The target is a GNAT family acetyltransferase from Paenibacillus.

Target sequence: MNDQLVLSNPSIELKDSYLSFYQEWKQSGEDMVPWVIEKDPENFEDMITWLNNNKQGMNTNGFVANSTYWLVANQIVVGAVNIRHELTDKLFHSGGHIGYGIRPSERWKGYAKELLRLALLKSKRLGILKVLF

Starting nanobody, numbered sequentially along the chain: QVQLQESGGGLVQAGGSLRLSCAASGTLDIIIAMGWYRQAPGKERELVASILLGGITYYADSVKGRFTISRDNAKNTVYLQMNSLKPEDTAVYYCAVLVGRGRSVDDTKTYWGQGTQVTVSS

Co-folded model of the target and the binder:
Amino acid sequence: MNDQLVLSNPSIELKDSYLSFYQEWKQSGEDMVPWVIEKDPENFEDMITWLNNNKQGMNTNGFVANSTYWLVANQIVVGAVNIRHELTDKLFHSGGHIGYGIRPSERWKGYAKELLRLALLKSKRLGILKVLF
Amino acid sequence: QVQLQESGGGLVQAGGSLRLSCAASGTLDIIIAMGWYRQAPGKERELVASILLGGITYYADSVKGRFTISRDNAKNTVYLQMNSLKPEDTAVYYCAVLVGRGRSVDDTKTYWGQGTQVTVSS
Repeated sequence: MNDQLVLSNPSIELKDSYLSFYQEWKQSGEDMVPWVIEKDPENFEDMITWLNNNKQGMNTNGFVANSTYWLVANQIVVGAVNIRHELTDKLFHSGGHIGYGIRPSERWKGYAKELLRLALLKSKRLGILKVLF
Repeated sequence: QVQLQESGGGLVQAGGSLRLSCAASGTLDIIIAMGWYRQAPGKERELVASILLGGITYYADSVKGRFTISRDNAKNTVYLQMNSLKPEDTAVYYCAVLVGRGRSVDDTKTYWGQGTQVTVSS
């Protein structure tokens, strides 16, 4: 009846599902969101390392540290969220702390709202709740 | 687009109370957070209180125990009950609403009210 939705860390165990998710976005012609989905997953382990480096603030040149999670329904990656650990002036005026997206074929099932709720809980556990706003 | 209607400010003596309201309307896909910032003359804007999707609240240390934020989801309205007001609370108070947007920009966006003056006299 209700899909079991969880936020998962990006992982190799979800590779096939994530590639399907990525390809659907790319074939749709829509802007890929959150921005991290634009990272080419051809070398999947390199993508995972890059995402982990983002979490540590090691990806440089004016970008803030950021955490990425995948929304998984019944073992299928259906969405993604990117949580920026702090606001820059640009983010404050344009995008805020959270970027998120649901794959085109899985929209209008309430997944976006649940993804955002789960992301807010993650942000609280990360201690960045004050900066979210 | 999102429109914010603020109300409830004014002049009050120290120790008094005011209740601020902010009603959000328009294209409100998902309201992630609603809250209040304030800016006193010569100071930077500071977050006073916020209420998030799921009911999580935040308060600045300077207002804890005196201010209460609440939300009427049916009216998309956030309230700030300000009790035991001090001259230091004098500021322009700005409603802020963080909205999840769809489609070509699936990031969030913050909308701001025009501000309401709160003046606390000694």

All structures and binding outcomes here are computational estimates, and none has been measured.

## Variant 1: Leu53Trp and Gly100Val

Leu53, in the binder's CDR2, rests against the target's helical residues Lys113, Leu116, Arg117 and Leu120, while Gly100 in CDR3 grazes the target's Tyr100. Swapping in Leu53Trp and Gly100Val is predicted to leave the nanobody a much weaker binder. No reliable complex emerges. Both changes add bulk, so either may crowd the interface.

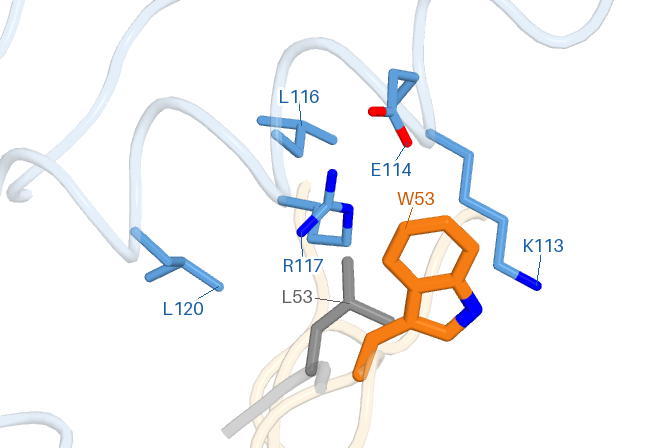
Leu53Trp near the target's Lys113, Leu116, Arg117 and Leu120, with the old side chain gray, the new one orange and target residues blue. The close-ups each come from a single predicted structure, whose polar contacts are dashed; a bond that most other predictions lack is treated as absent in the text.

## Variant 2: Ile30Arg

Ile30, in CDR1, lies against the target's Ala112, Lys113 and Leu116. With the running best as the baseline, Ile30Arg sharply lowers predicted affinity. The binder's placement becomes uncertain. A positive charge probably suits neither the nonpolar surface nor the neighboring lysine.

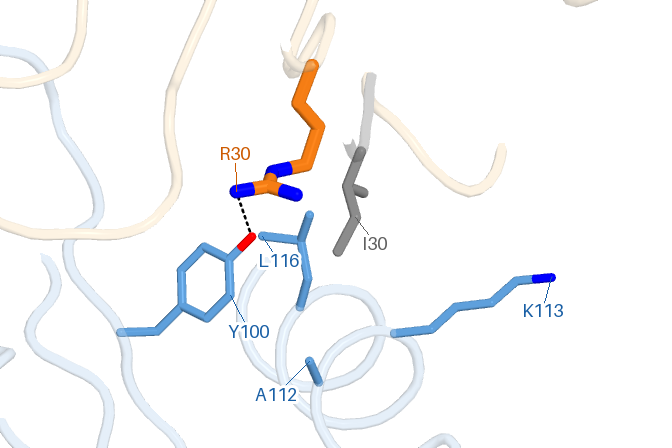
Ile30Arg beside the target's Ala112, Lys113 and Leu116.

## Variant 3: Ser50Ala and Leu98Tyr

Ser50 in CDR2 has no lasting contact, and Leu98 in CDR3 brushes the target's Leu132. With Ser50Ala and Leu98Tyr, modelled binding holds steady. Ala50 stays unengaged and Tyr98 meets the target's Gly95, apparently trading one minor contact for another. Neither change is kept.

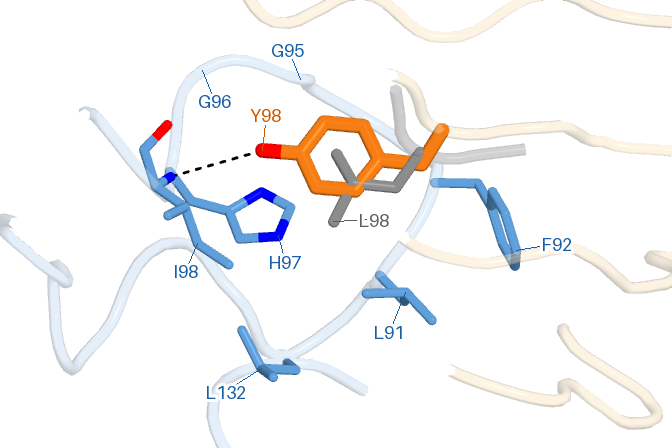
Leu98Tyr among the target's Gly95, Gly96, His97 and Leu132.

## Variant 4: Ile32Leu and Thr108Val

Ile32 in CDR1 touches the target's Leu116 and Leu120. Thr108 in CDR3 hydrogen-bonds to the backbone of the target's Gly95 and Ile98, and leans on Ile98. The flag on Ile32Leu with Thr108Val is a possible loss of predicted affinity. The complex cannot be modelled reliably. Leucine branches differently and valine lacks threonine's hydroxyl, and either could matter.

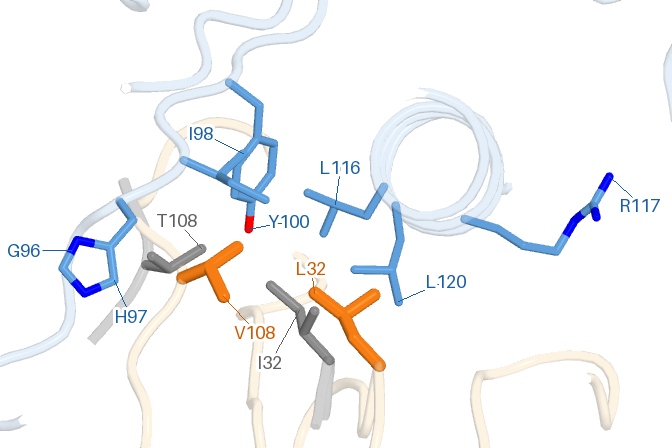
Thr108Val and Ile32Leu with the target's Gly96, Ile98, Leu116 and Leu120.

## Variant 5: Asp107Lys

Asp107 in CDR3 forms a salt bridge with the target's Arg84. Swapping in Asp107Lys is expected to leave an equally good binder. Lys107 finds no regular partner, while the binder's Ser104 now reaches the target's Arg107. The bridge seems dispensable, or its loss is offset. The running best stands.

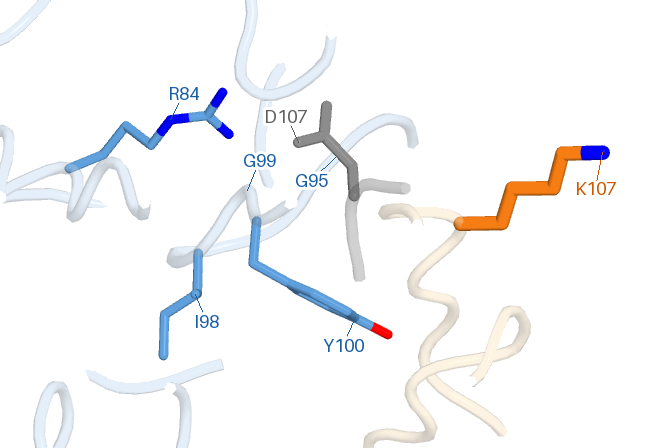
Asp107Lys near the target's Arg84, Gly95 and Ile98.

## Variant 6: Asp106Asn and Thr108Ser

Asp106 in CDR3 touches the target's Val33, and Thr108 bonds to the backbone at the target's Gly95 and Ile98. Against the running best, Asp106Asn with Thr108Ser keeps computed affinity at baseline. Neither new residue holds a contact, which suggests that this stretch contributes little at this stage. The pair is not kept.

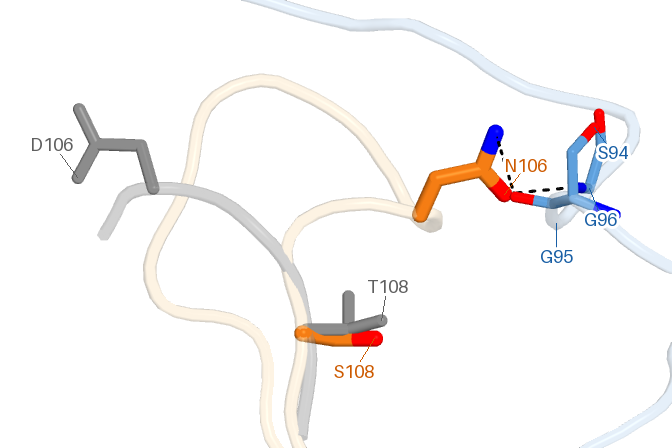
Asp106Asn and Thr108Ser near the target's Ser94, Gly95 and Gly96, with the old binder laid onto the new pose.

## Variant 7: Ala33Ile

Ala33 in CDR1 makes no consistent contact with the target. With Ala33Ile, predicted binding weakens. No dependable pose is found. The position may lack room for a branched side chain, though the contacts cannot confirm this.

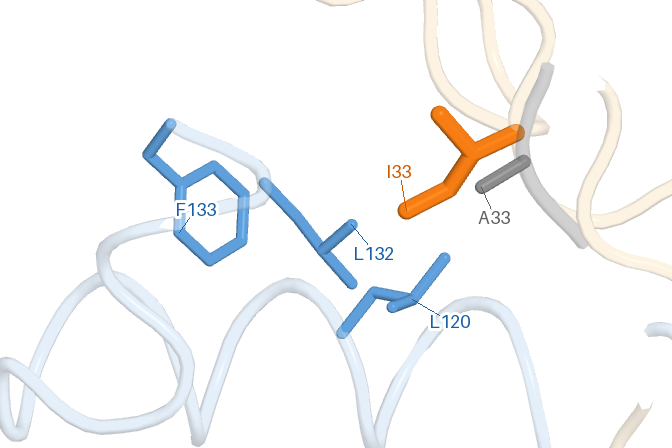
Ala33Ile near the target's Leu120, Leu132 and Phe133.

## Variant 8: Leu53Phe and Ala96Val

Leu53 sits on the target's helix from Lys113 to Leu120, and Ala96 in CDR3 touches the target's Phe133. Leu53Phe with Ala96Val is flagged for a possible large loss of predicted affinity. The docking becomes unreliable. Both aromatic replacements of Leu53 fare badly, hinting at a size limit, but each comes with a second change that could be responsible.

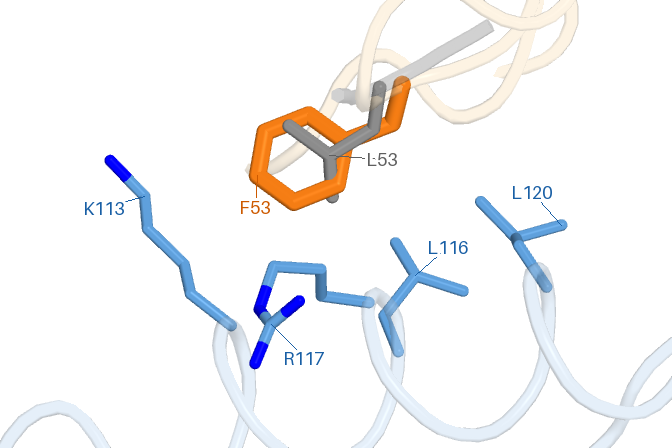
Leu53Phe against the target's Lys113, Leu116, Arg117 and Leu120.

## Variant 9: Tyr58Asp

Tyr58 in CDR2 lies against the target's Lys130. Swapping in Tyr58Asp should, by prediction, leave binding equally good. Asp58 forms a salt bridge with the target's Lys124, which perhaps only repays the lost ring contact. Tyrosine stays.

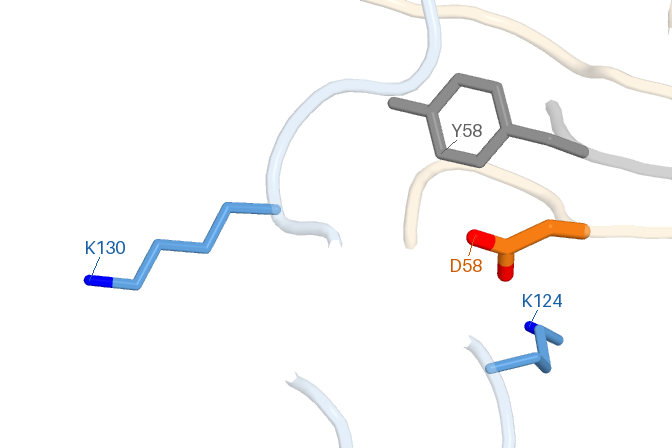
Tyr58Asp with the target's Lys124 and Lys130.

## Variant 10: Met34Phe

Met34 in CDR1 has no regular target partner. Relative to the running best, Met34Phe keeps predicted affinity at baseline. Phe34 skims the target's Phe133, the binder shifts, and its Asp106 leaves the target's Val33. These small differences seem to add up to little, and methionine stays.

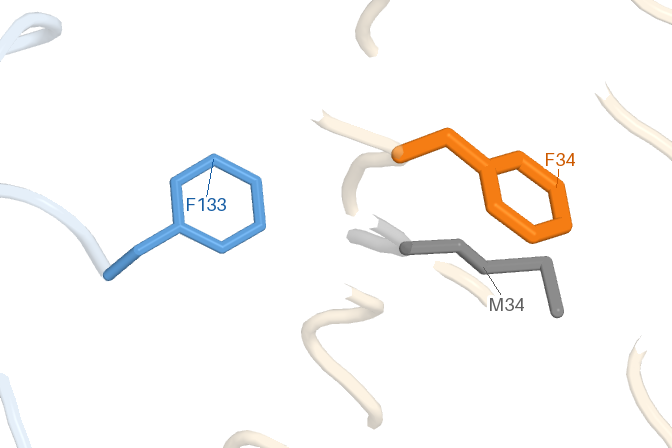
Met34Phe near the target's Phe133.

## Variant 11: Ser104Gly

Ser104 in CDR3 makes no persistent contact in the running best. With Ser104Gly, modelled binding improves. Gly104 forms a main-chain hydrogen bond with the target's Ile102, while the binder's Asp106 lets go of the target's Val33. Glycine permits backbone angles that other residues resist, probably helping the loop meet the target's strand. This variant becomes the running best.

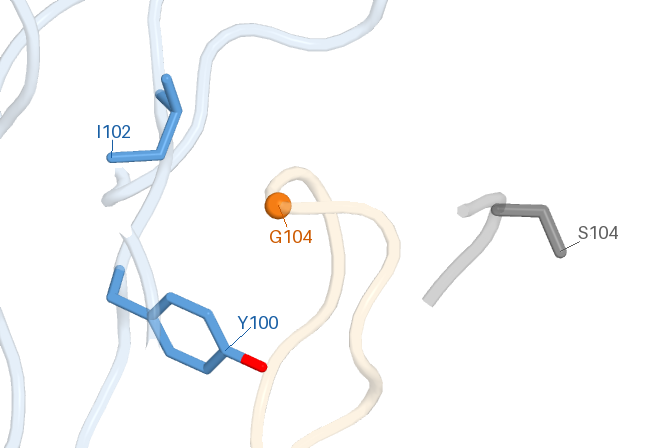
Ser104Gly near the target's Tyr100 and Ile102, with the old binder laid onto the new pose.

## Variant 12: Leu52Arg and Asp107Asn

Leu52 in CDR2 nestles among the target's Leu120, Leu129 and Leu132. Asp107 pairs with the target's Arg84 and touches its Gly95. The flag on Leu52Arg with Asp107Asn is a possible steep drop in predicted affinity. No trustworthy complex forms. Since position 107 tolerated lysine earlier, a charge among the leucines is the likelier cause, although it is not tested alone.

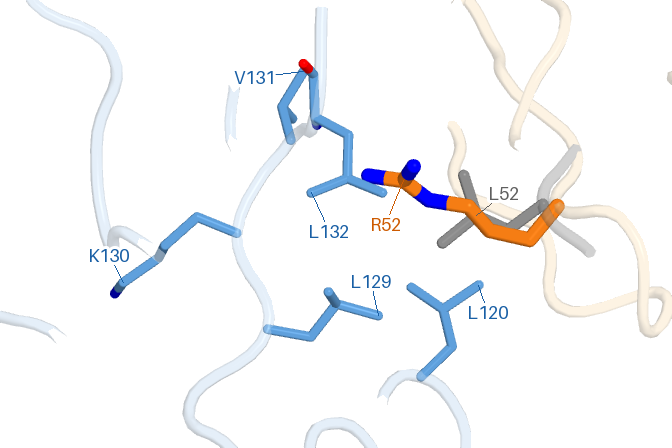
Leu52Arg near the target's Leu120, Leu129 and Leu132, with the variant laid onto the earlier design's pose.

## Variant 13: Arg101Gly

Arg101 in CDR3 hydrogen-bonds through its backbone to the target's Tyr100. Swapping in Arg101Gly is predicted to leave an equally good binder. Gly101 preserves that bond, so the arginine side chain appears unnecessary, although the binder's Asp107 loses its bridge to the target's Arg84. The running best is unchanged.

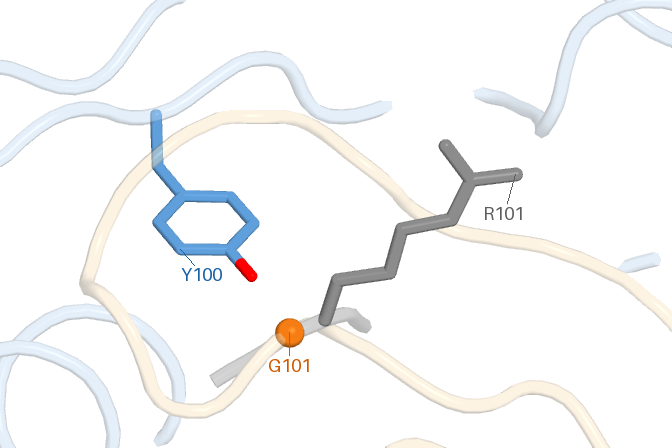
Arg101Gly beside the target's Tyr100.

## Variant 14: Gly54His and Arg101Leu

Gly54 in CDR2 lightly touches the target's Arg117, and Arg101 has its backbone bond to the target's Tyr100. With the running best as the baseline, Gly54His with Arg101Leu greatly lowers computed affinity. The pose is left unresolved. Position 101 accepts both arginine and glycine, so histidine may be straining or crowding the CDR2 turn, but leucine is not cleared.

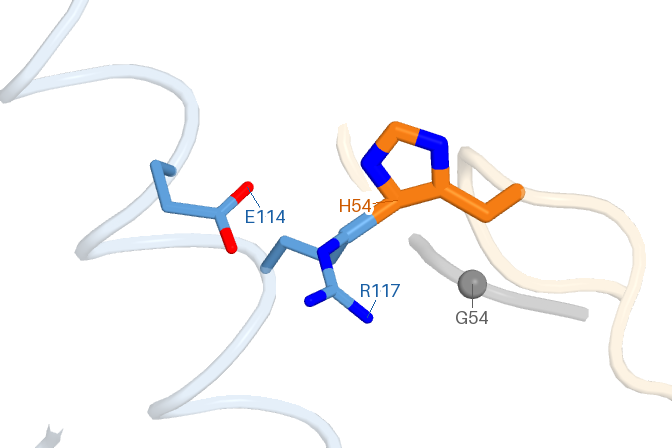
Gly54His near the target's Glu114 and Arg117.

## Variant 15: Arg103Tyr

Arg103 in CDR3 rests on the target's Trp108. With Arg103Tyr, predicted binding improves greatly. Tyr103 lies against the target's Arg107 and Trp108 and makes a main-chain hydrogen bond with its Ile102. Elsewhere, the binder's Gly102 and Val105 engage the target's Tyr100, and framework Leu47 reaches the target's Phe133. A neutral ring probably suits this arginine and tryptophan surface better than another positive charge, helping to seat the loop. The change is carried forward.

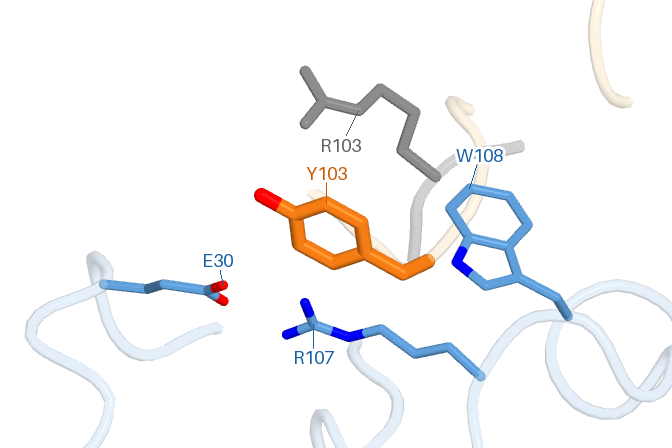
Arg103Tyr with the target's Glu30, Arg107 and Trp108.

## Variant 16: Arg101Gly and Asp107Lys

Arg101 still bonds to the target's Tyr100, while Asp107 pairs with the target's Arg84 and touches its Gly96. Arg101Gly with Asp107Lys is flagged for a possible gain in predicted affinity. Gly101 keeps the backbone bond, and Lys107 keeps the Gly96 contact without the salt bridge. The binder's Leu53 leaves the target's Arg117, and its Gly102 stops bonding to the target's Tyr100. These contacts do not explain the gain. Each change was neutral alone in an earlier design, so the pairing or the new context may matter. Both enter the running best.

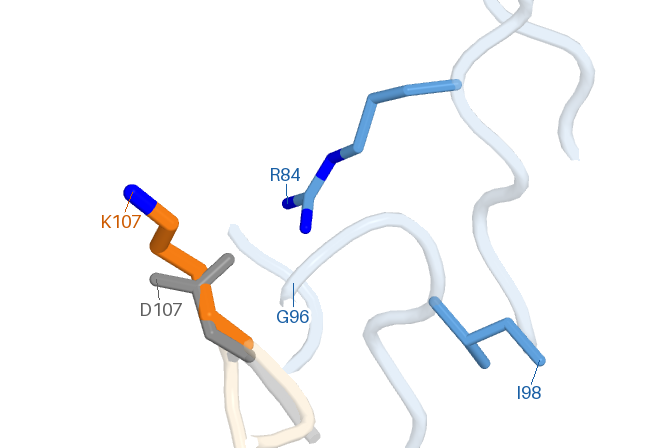
Asp107Lys near the target's Arg84, Gly96 and Ile98.

## Variant 17: Ala33Val and Asp106Phe

Ala33 now touches the target's Phe133. Asp106 lies against the target's Trp35, hydrogen-bonds to its backbone, and holds the target's Arg84 by a salt bridge and a backbone bond. Swapping in Ala33Val and Asp106Phe is expected to leave a far weaker binder. Val33 touches the target's Leu132 and Phe133, while Phe106 moves to its Tyr100. The binder's Tyr103 and Val105 lose their main-chain bonds, and Tyr103 leaves the target's Arg107. Removing aspartate's polar network, absent when asparagine was tolerated, plausibly unseats the loop. Enlarging Ala33 hurt before, however, and may contribute.

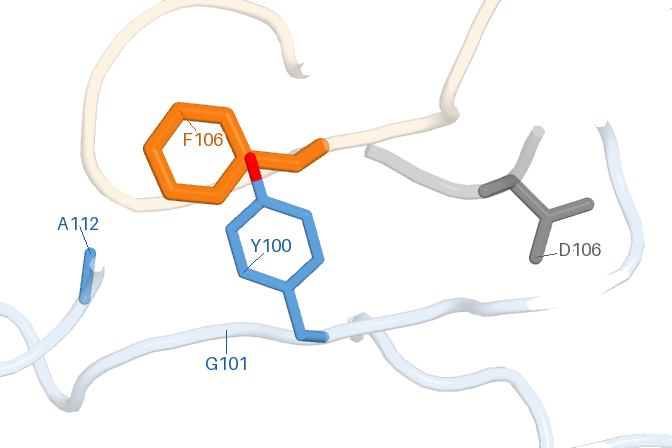
Asp106Phe near the target's Tyr100, Gly101 and Ala112, with the old binder laid onto the new pose.

## Variant 18: Tyr103Gly

Tyr103 covers the target's Arg107 and Trp108 and bonds to the backbone of its Ile102. Compared with the running best, Tyr103Gly sharply lowers predicted affinity. Gly103 retains the backbone bond but loses the side-chain contacts, and the binder's Thr108 loses hydrogen bonds to the target's Gly96 and Ile98. The ring itself therefore seems to anchor the loop.

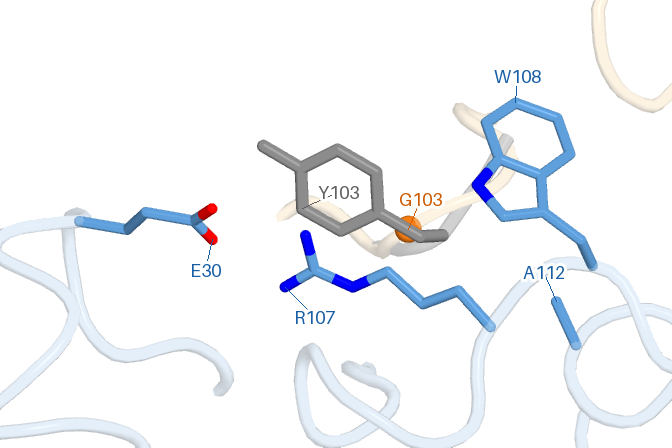
Tyr103Gly near the target's Glu30, Arg107, Trp108 and Ala112.

## What the target favors

The best design is variant 16, which carries Arg101Gly, Arg103Tyr, Ser104Gly and Asp107Lys and is predicted to bind far better than the start, with a confidently modelled interface.

Final sequence: QVQLQESGGGLVQAGGSLRLSCAASGTLDIIIAMGWYRQAPGKERELVASILLGGITYYADSVKGRFTISRDNAKNTVYLQMNSLKPEDTAVYYCAVLVGGGYGVDKTKTYWGQGTQVTVSS

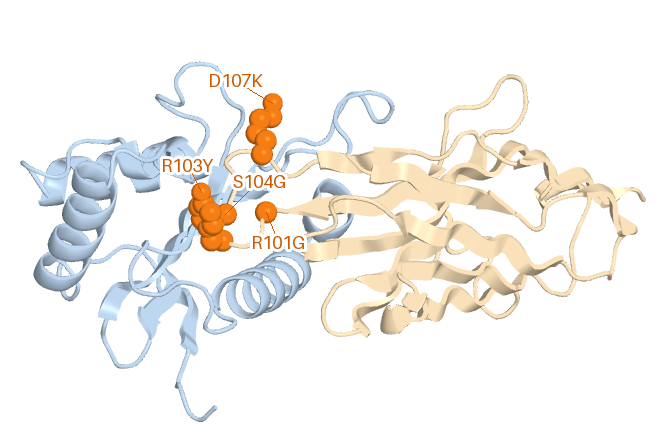
The final complex, with the target pale blue, the binder pale orange and side chains that differ from the start as orange spheres.

The predictions favor a CDR3 that follows the target's backbone from Gly96 to Ile102, hydrogen-bonding through binder positions 103, 105 and 108. They favor tyrosine at 103 against the target's Arg107 and Trp108, and glycine at 104. In that arrangement, aspartate at 106 suits the target's Trp35 and Arg84. Binder positions 101 and 107 are more forgiving, with glycine and lysine preferred as a pair.

The predictions also favor keeping the binder's aliphatic Ile30, Ile32, Leu52 and Leu53 on the target's surface around Leu116 and Leu120. The binder's small Ala33 helps surround the target's Phe133, along with Tyr37, Leu47, Ser50 and Leu98.

The clearest things to avoid in the binder are arginine at 30, isoleucine at 33 and loss of the ring at 103. Arginine at 52, aromatics at 53, histidine at 54 and phenylalanine at 106 also look unfavorable in the models, though each is seen only alongside another change.